# Nanobody substitutions against a Chloroflexota NUDIX domain-containing protein

A phenylalanine in the last helix, one residue from the end of the chain, marked the site on this target, a NUDIX domain-containing protein from Chloroflexota. Nearby strands offered isoleucine, leucine, tyrosine and glutamine side chains. All structures and outcomes here were computed, not measured, and real binding may differ.

Target sequence: MAGKRDFGMGQIVEAVSAGAIILREVEGKLKIALAQHQKSPDDWALPKGHVEPGETIEQTARREVYEETGLSNIQLIKYLGLVTRQSVRDTGVIQLKKIHYYLAYSPIGHSEELPTDAKFKGVAWFTPEEILALVPHKEDLTFLKEQLEPLFS

Starting nanobody: QVQLQESGGGSVQAGGSLRLSCVASGSISSILITDWYRQAPGKQRELVAGISLDGNTQYGDFVKGRFTISRDNAKNTVYLQMDSLKPEDTAVYYCAALVLIGPWRLSDYWGHGTQVTVSS

The two are predicted to dock like this:
């Protein structure tokens, strides 16, 4: 029952997701993983997905990273924070998405890097400058700038 | 520039305990992760335990609750408490640190290793 709330004008439906900003050193440069969606070669996203019943935020982040990128055995460095996105459906229902992100590290050679989620076809590694051009949502871009710049300045 | 010095290795009977220490010096505020690895002759180096900046820990599957990683920030030291030691734990144990060495640059730093020998 998103559960006891009436689905109509002015109703709020909350969804909680978790994911990670995953670091790797590639040829002397720090890079960040993005997952590639099946439906478009330019459709890149930070790996994340919905929290399932019985999961912690950390467990969700690890599972969604594995499913969307094939990266296993990531080392969590720290919890970074929460991104909130809001949209309004045609019914007038407000959808509030809360996405928790961890900073993590994945060394080369630990994983096959093959997604198990059919919506995704691969993972690639980008410099911080490149991801600012590839990540589509303003909220995610603002979060990345706020969280990554102080750590790496 | 981070320097890592391991200590606490040695010989012990099966079922015994050892505590390894890894003392860090240099630019230690830039350390993101400190790990213990081990390598036995003829085997690949494998993760034993790691501790992150937030205190998040992880362990290799073979540890099965026998080892505990911890950190004393006042002493810049990461410990590996090893209990219920088995002959298969015999290896050289290395301390390693993942360090932020400049804007958008990471580097791994490694200690020289300390021998652990467990006799039956």
């Amino acid at each position: 029952m998103a559960g006891k709330r009436d689905f109509g004008m002015g109703q709020i439906v909350e969804a909680v997701s978790a994911g990670a900003i995953i670091l790797r050193e590639v040829e002397g440069k720090l890079k960040i993983a993005l997952a590639q969606h099946q439906k478009s070669p330019d459709d890149w996203a930070l790996p994340k997905g919905h929290v399932e019943p019985g999961e912690t935020i950390e467990q969700t982040a690890r599972r969604e990273v594995y499913e969307e990128t094939g990266l296993s055995n990531i080392q969590l460095i720290k919890y970074l924070g929460l991104v909130t996105r809001q949209s309004v459906r045609d019914t007038g229902v407000i959808q509030l998405k809360k996405i928790h992100y961890y900073l993590a590290y994945s060394p080369i050679g630990h994983s096959e890097e093959l997604p198990t989620d059919a919506k995704f076809k691969g993972v690639a590694w980008f410099t911080p400058e490149e991801i600012l051009a590839l990540v589509p949502h303003k909220e995610d871009l603002t979060f990345l700038k706020e969280q990554l710049e102080p750590l790496f300045s | 520039q981070v320097q890592l010095q391991e200590s606490g290795g040695g010989s012990v009977q099966a079922g015994g305990s050892l505590r390894l220490s890894c003392v860090a010096s240099g630019s230690i505020s830039s350390i993101l992760i400190t790990d213990w690895y081990r390598q036995a002759p003829g085997k690949q180096r494998e993760l034993v335990a790691g501790i992150s900046l937030d205190g998040n820990t992880q362990y290799g599957d073979f540890v099965k609750g026998r080892f505990t990683i911890s950190r004393d920030n006042a002493k810049n030291t990461v410990y590996l408490q090893m209990d219920s030691l088995k002959p298969e734990d015999t290896a050289v144990y290395y301390c390693a640190a993942l360090v932020l060495i400049g804007p958008w640059r990471l580097s791994d730093y490694w200690g020289h290793g300390t021998q652990v020998t467990v006799s039956s």

Numbering ran sequentially along each chain, without an antibody scheme. At the start, the binder's CDR1 and CDR2 loops gathered around target Gln75 and Ile77, while CDR3 covered a hydrophobic patch including target Leu30 and Phe152. Each design was made from, and compared with, the best one so far, called the working design.

## L53R

With L53R, predicted binding weakened. Leu53 in the binder's CDR2 had rested against target Ile77, whereas arginine found no lasting partner. Neighbouring binder Asp54 also lost its hydrogen bonds to the backbone of target Ile77 and Tyr79, suggesting that a nonpolar contact helped seat the loop. Leucine stayed.

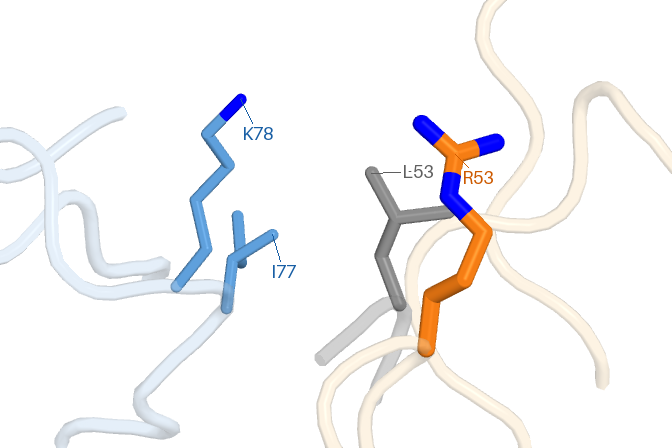
L53R beside target Ile77 and Lys78, with the old side chain in gray, the new one in orange and target residues in blue. Each close-up shows one of several predicted models, with close polar atoms joined by dashes; the discussion ignores those that don't recur across predictions.

## S52A

The S52A variant and the working design were predicted to bind about equally. Alanine preserved this CDR2 position's contact with target Ile77 but gave up serine's hydrogen bonds to the backbone of target Leu76 and Ile77. Binder Asp54 lost its backbone bond to target Ile77, and binder Gln58 left target Gln75. The contacts did not explain why these losses cost so little. Serine was retained.

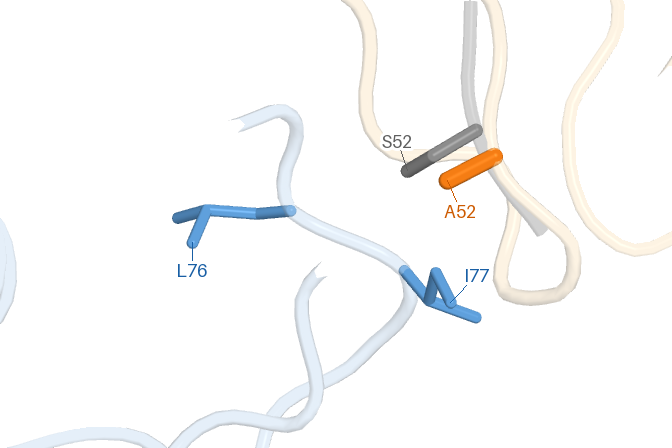
S52A with target Leu76 and Ile77.

## P103G and L106F

With P103G and L106F in CDR3, the binder was expected to hold the target far less firmly. Binder Pro103 had only grazed target Phe152, while binder Leu106 had lain against target Leu23 and Leu30. The variant could not be placed reliably. Glycine may have loosened the loop, or phenylalanine may have crowded the target's strand, but their effects were not separated. Neither was kept.

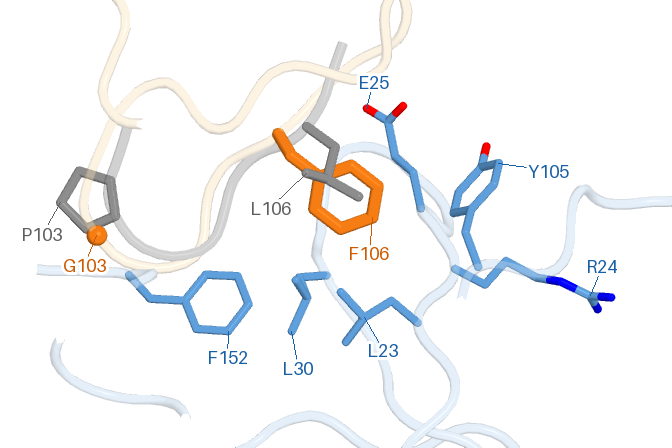
P103G and L106F with target residues including Leu23, Leu30 and Phe152.

## W104L

Modelled binding weakened with W104L. The tryptophan in CDR3 had spanned target Leu30, Pro128, Leu148 and Phe152, but leucine reached only Phe152. A smaller hydrophobic side chain apparently could not cover the patch as the broad indole ring did, so tryptophan remained.

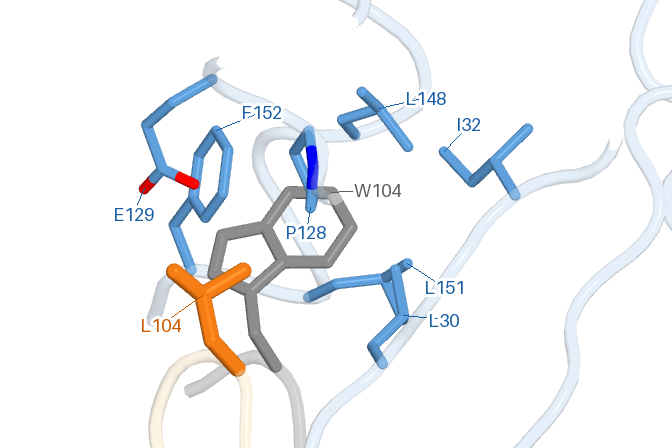
W104L amid target Leu30, Pro128, Leu148 and Phe152.

## I33L

Against the working design, the I33L variant was predicted to bind tighter. Both side chains at this CDR1 position touched target Gln75, Ile77 and Tyr105, so the contacts alone did not explain the gain. Leucine branches farther from the backbone and may have fitted the same surface more comfortably. I33L entered the working design.

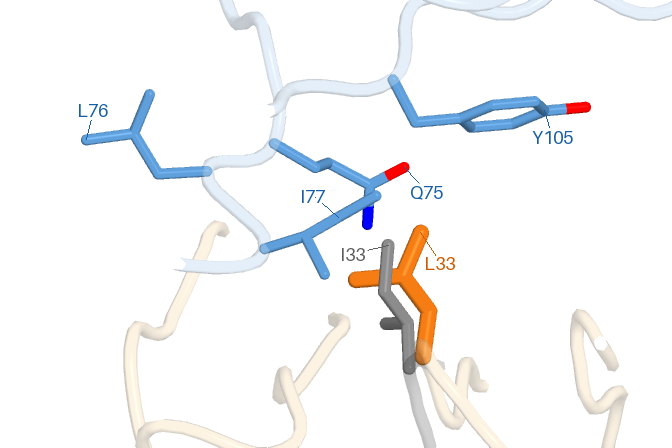
I33L facing target Gln75, Leu76, Ile77 and Tyr105.

## P103I

With P103I, the binder's computed hold on the target was far less firm. Binder Pro103 had made no consistent target contact in the working design, yet isoleucine left the binding orientation uncertain. An effect on the shape of CDR3, just beside binder Trp104, was one possible cause. Proline stayed.

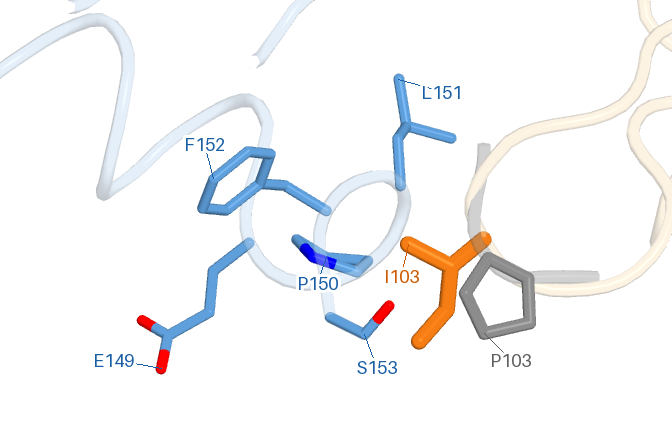
P103I near the target's final stretch, Glu149 to Ser153.

## Q58E

With Q58E, predicted binding held roughly steady. This CDR2 residue traded packing against target Gln75 for a salt bridge to target Arg62. Elsewhere, binder Leu106 reached target Glu25, while binder Asn56 left target Leu76. The charge pair may only have offset the lost packing and the cost of shedding water. The substitution was not adopted.

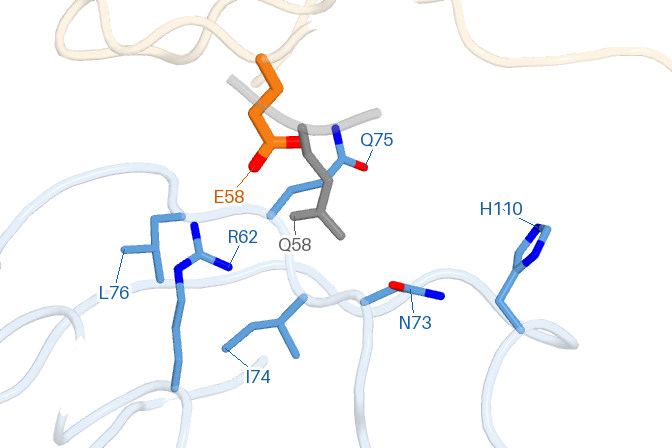
Q58E with target residues including Arg62, Gln75 and Leu76.

## G102L

The G102L variant was expected to bind more weakly than the working design. Gly102 in the binder's CDR3 had no stable partner, whereas leucine reached target Pro150, and binder Leu106 also met target Arg24. Added contacts did not account for a decline, so the loop may have relied on glycine's backbone freedom. Glycine was kept.

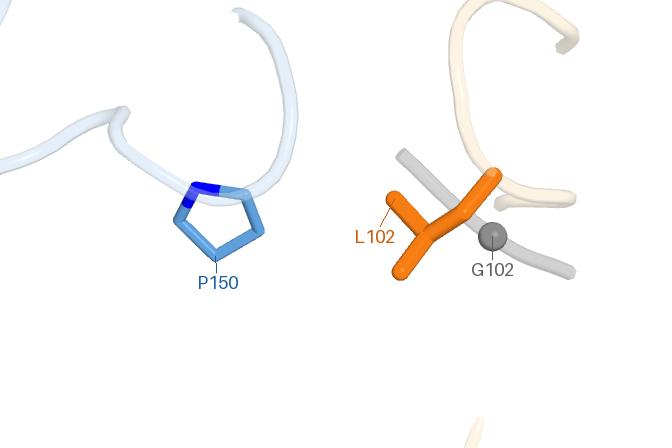
G102L beside target Pro150.

## L53F

With L53F, the modelled binder held the target more firmly. Phenylalanine leaned on target Ile77 as leucine had. Binder Leu47, in the framework, gained contact with target Gln75 and binder Leu106 with target Glu25, while binder Leu32 left target Ile77. Together with the arginine result, this suggested that the position suited a hydrophobic group, with the ring perhaps offering a broader face. L53F was carried forward alongside I33L.

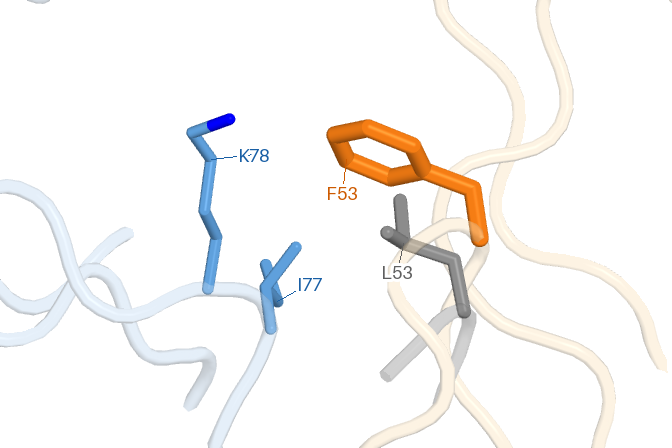
L53F next to target Ile77 and Lys78.

## S52Y and Q58Y

With S52Y and Q58Y, predicted binding weakened sharply. Binder Ser52 had hydrogen-bonded to the backbone of target Ile77, and binder Gln58 to that of target Leu76 while also touching target Gln75. No dependable arrangement emerged for the variant. Aromatic rings may have been too bulky where CDR2 approached the strand so closely, though neither tyrosine could be blamed alone. Both were dropped.

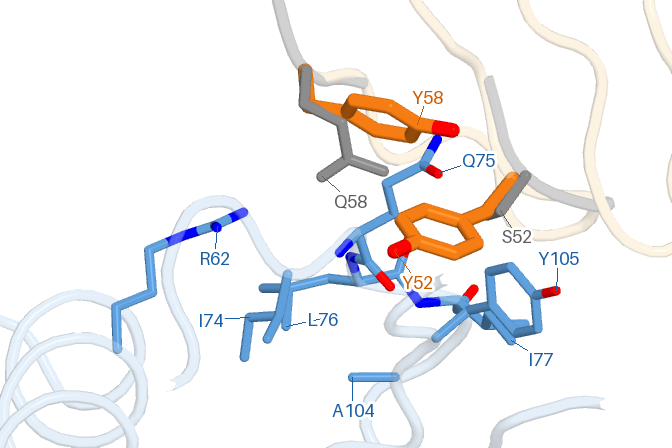
S52Y and Q58Y laid onto the earlier design's pose, near target Arg62, Gln75, Leu76 and Ile77.

## D54N and L106F

The variant carrying D54N and L106F was computed to bind far more weakly than the working design. Binder Asp54 had sat against target Lys78, and binder Leu106 against target Glu25 and Leu30. Afterwards, the complex could not be modelled with confidence. Removing a negative charge beside lysine could have mattered. L106F had also appeared in an earlier steep decline, which cast suspicion on its bulk without isolating it. Neither substitution was retained.

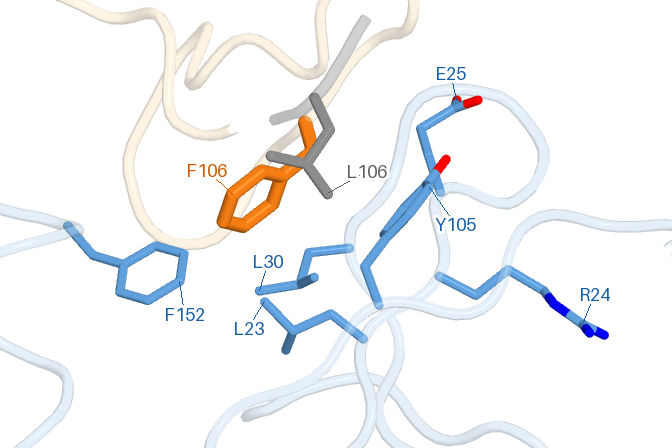
L106F with target residues including Leu23, Glu25 and Leu30.

## I101V and P103R

With I101V and P103R in CDR3, the binder was predicted to hold the target about as firmly. Valine, like isoleucine, had no regular partner, and arginine brushed target Phe152 as proline had. Contacts lapsed between binder Leu32 and target Phe152, binder Asn56 and target Leu76, and binder Trp104 and target Leu30. Proline thus seemed dispensable in this pairing, and the earlier trouble with P103I may have reflected branching close to the backbone. The working design was unchanged.

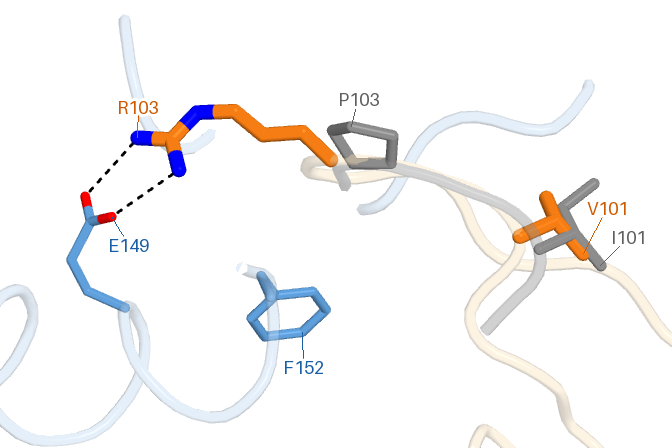
I101V and P103R with target Glu149 and Phe152.

## L100V and L106I

With L100V and L106I, modelled binding improved. Binder Val100 maintained leucine's contact with target Phe152. Binder Ile106 still touched target Glu25 and Leu30, but also reached Phe152 and formed a backbone-to-backbone hydrogen bond with target Gly28. Binder Asp108 gained a hydrogen bond to target Tyr105. CDR3 appeared to have settled more closely, although the credit could not be divided between the substitutions. Both joined the working design.

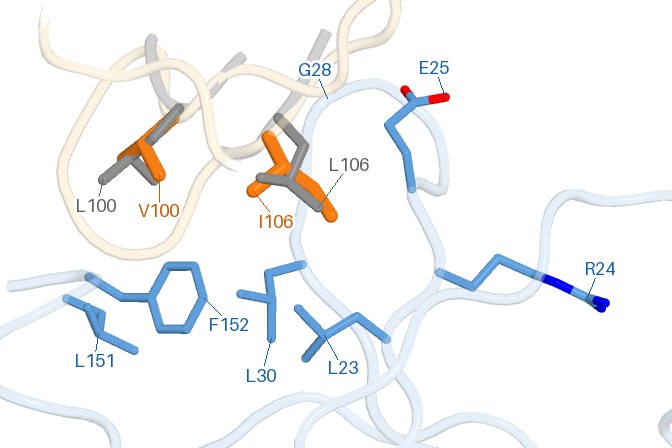
L100V and L106I among target Glu25, Gly28, Leu30 and Phe152.

## L33K and F53Q

Compared with the working design, the variant with L33K and F53Q was expected to bind much more weakly. Binder Lys33 touched target Leu76 in place of Gln75 and Tyr105, and binder Gln53 did not sustain the contact with target Ile77. Binder Asp35 and Leu47 lost their interactions with target Gln75, and binder Ser52 its hydrogen bond to target Ile77. Putting polar groups at these hydrophobic positions probably unsettled the surrounding interface. The pair was discarded.

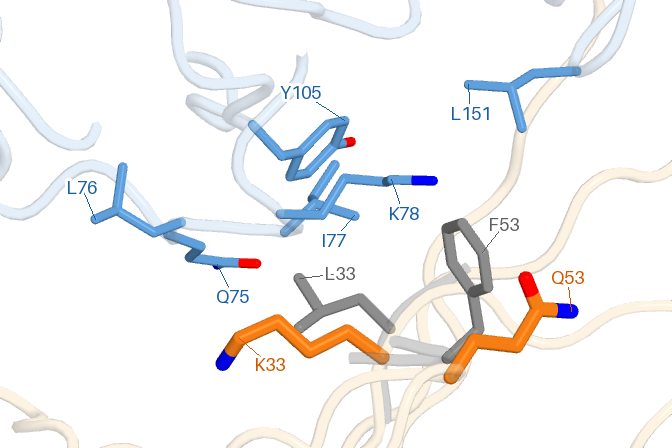
L33K and F53Q with target Gln75, Leu76, Ile77 and Tyr105.

## L33I

With L33I, a return to the starting residue, the binder's predicted grip loosened. Isoleucine touched target Ile77 as well as Gln75 and Tyr105. However, binder Leu47 and Gln58 came away from target Gln75, and Gln58 lost a hydrogen bond to target Arg62. Leucine's advantage may therefore have lain in how it let other residues sit, and it was kept.

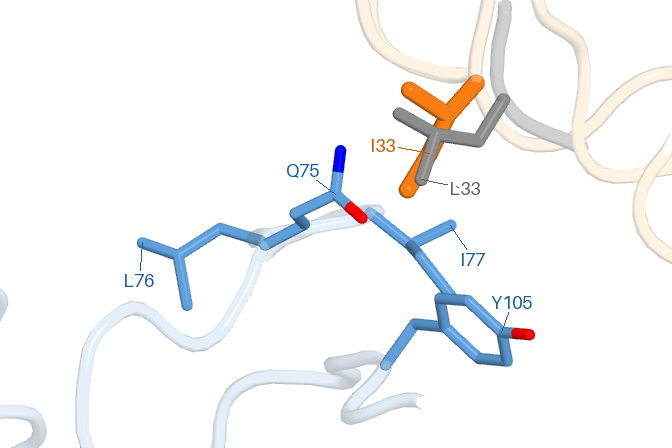
L33I against target Gln75, Leu76, Ile77 and Tyr105.

## L33T and S52G

With L33T and S52G, computed binding weakened. Binder Thr33 met target Ile77 instead of Gln75 and Tyr105. Binder Gly52 merely skimmed target Leu76 and Ile77, without serine's hydrogen bond. A backbone bond formed between binder Phe53 and target Ile77, while that between binder Ile106 and target Gly28 disappeared. The smaller side chains may together have let the binder shift. Neither was carried forward.

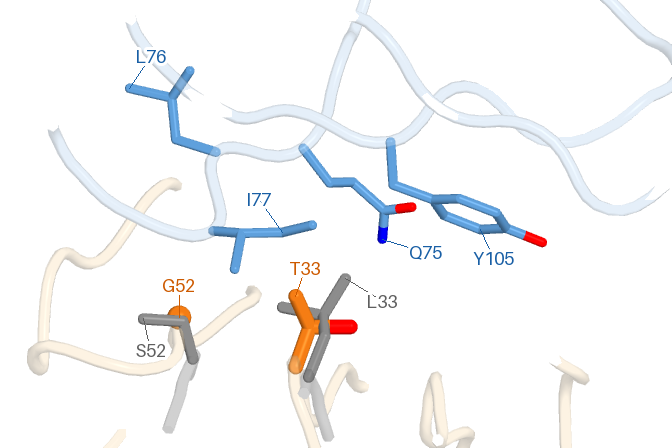
L33T and S52G beside target Gln75, Leu76, Ile77 and Tyr105.

## L32A

The L32A variant was predicted to bind far more weakly than the working design. Leu32 in the binder's CDR1 had pressed against target Phe152, whereas alanine made only glancing contact with target Ile77. Leucine had touched each of these in different designs, so its bulk may have filled space between the target's strand and helix or supported the binder's own loops. It stayed.

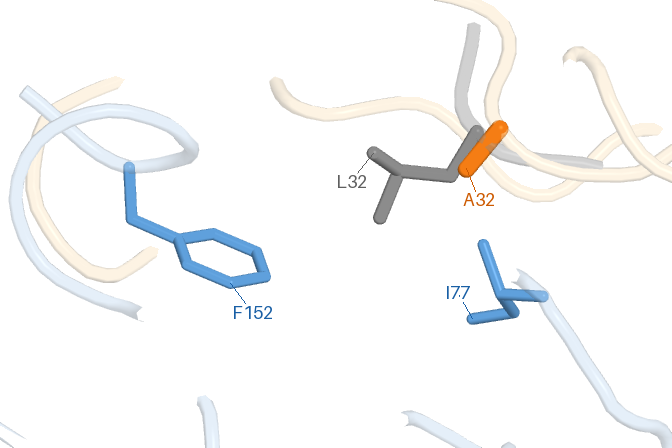
L32A with target Ile77 and Phe152.

## The final design and what the predictions favored

The best design overall carried I33L, L53F, L100V and L106I. It was predicted to bind far better than the starting nanobody, and its interface was modelled with confidence.

Final sequence: QVQLQESGGGSVQAGGSLRLSCVASGSISSILLTDWYRQAPGKQRELVAGISFDGNTQYGDFVKGRFTISRDNAKNTVYLQMDSLKPEDTAVYYCAALVVIGPWRISDYWGHGTQVTVSS

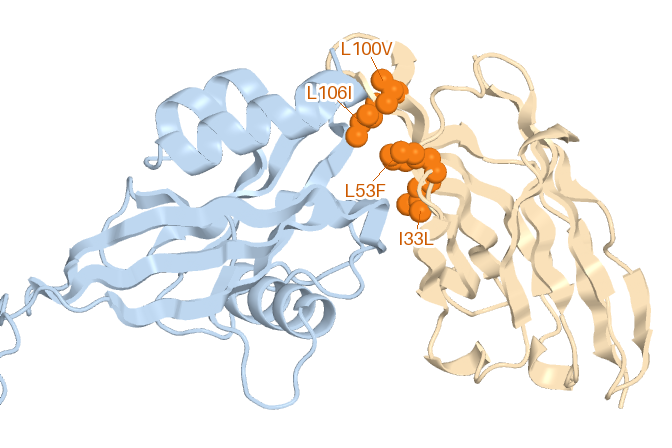
The whole final complex, with the target in pale blue, the binder in pale orange and side chains that differ from the start as orange spheres.

Around target Gln75, Ile77 and Tyr105, the predictions favored hydrophobic side chains of particular shapes: leucine at binder position 33 and phenylalanine at 53, accompanied by Leu47 and Leu98. Binder Asp35, Ser52, Gln58 and Asp108 supplied hydrogen bonds, although alanine at 52 and glutamate at 58 were tolerated. Around target Leu30 and Phe152, they favored the binder's broad Trp104 ring, the bulk of Leu32, and Val100 paired with Ile106.

They argued against shrinking binder residue 32 or 104, and against arginine at 53, leucine at 102 or isoleucine at 103. Other warnings came only from paired substitutions: polar residues at binder position 33, glutamine at 53, glycine at 52 or 103, tyrosines at 52 and 58, asparagine at 54 and phenylalanine at 106. Overall, the predictions favored a close nonpolar fit on both patches, with room left for the binder's loops to hydrogen-bond to the target's backbone.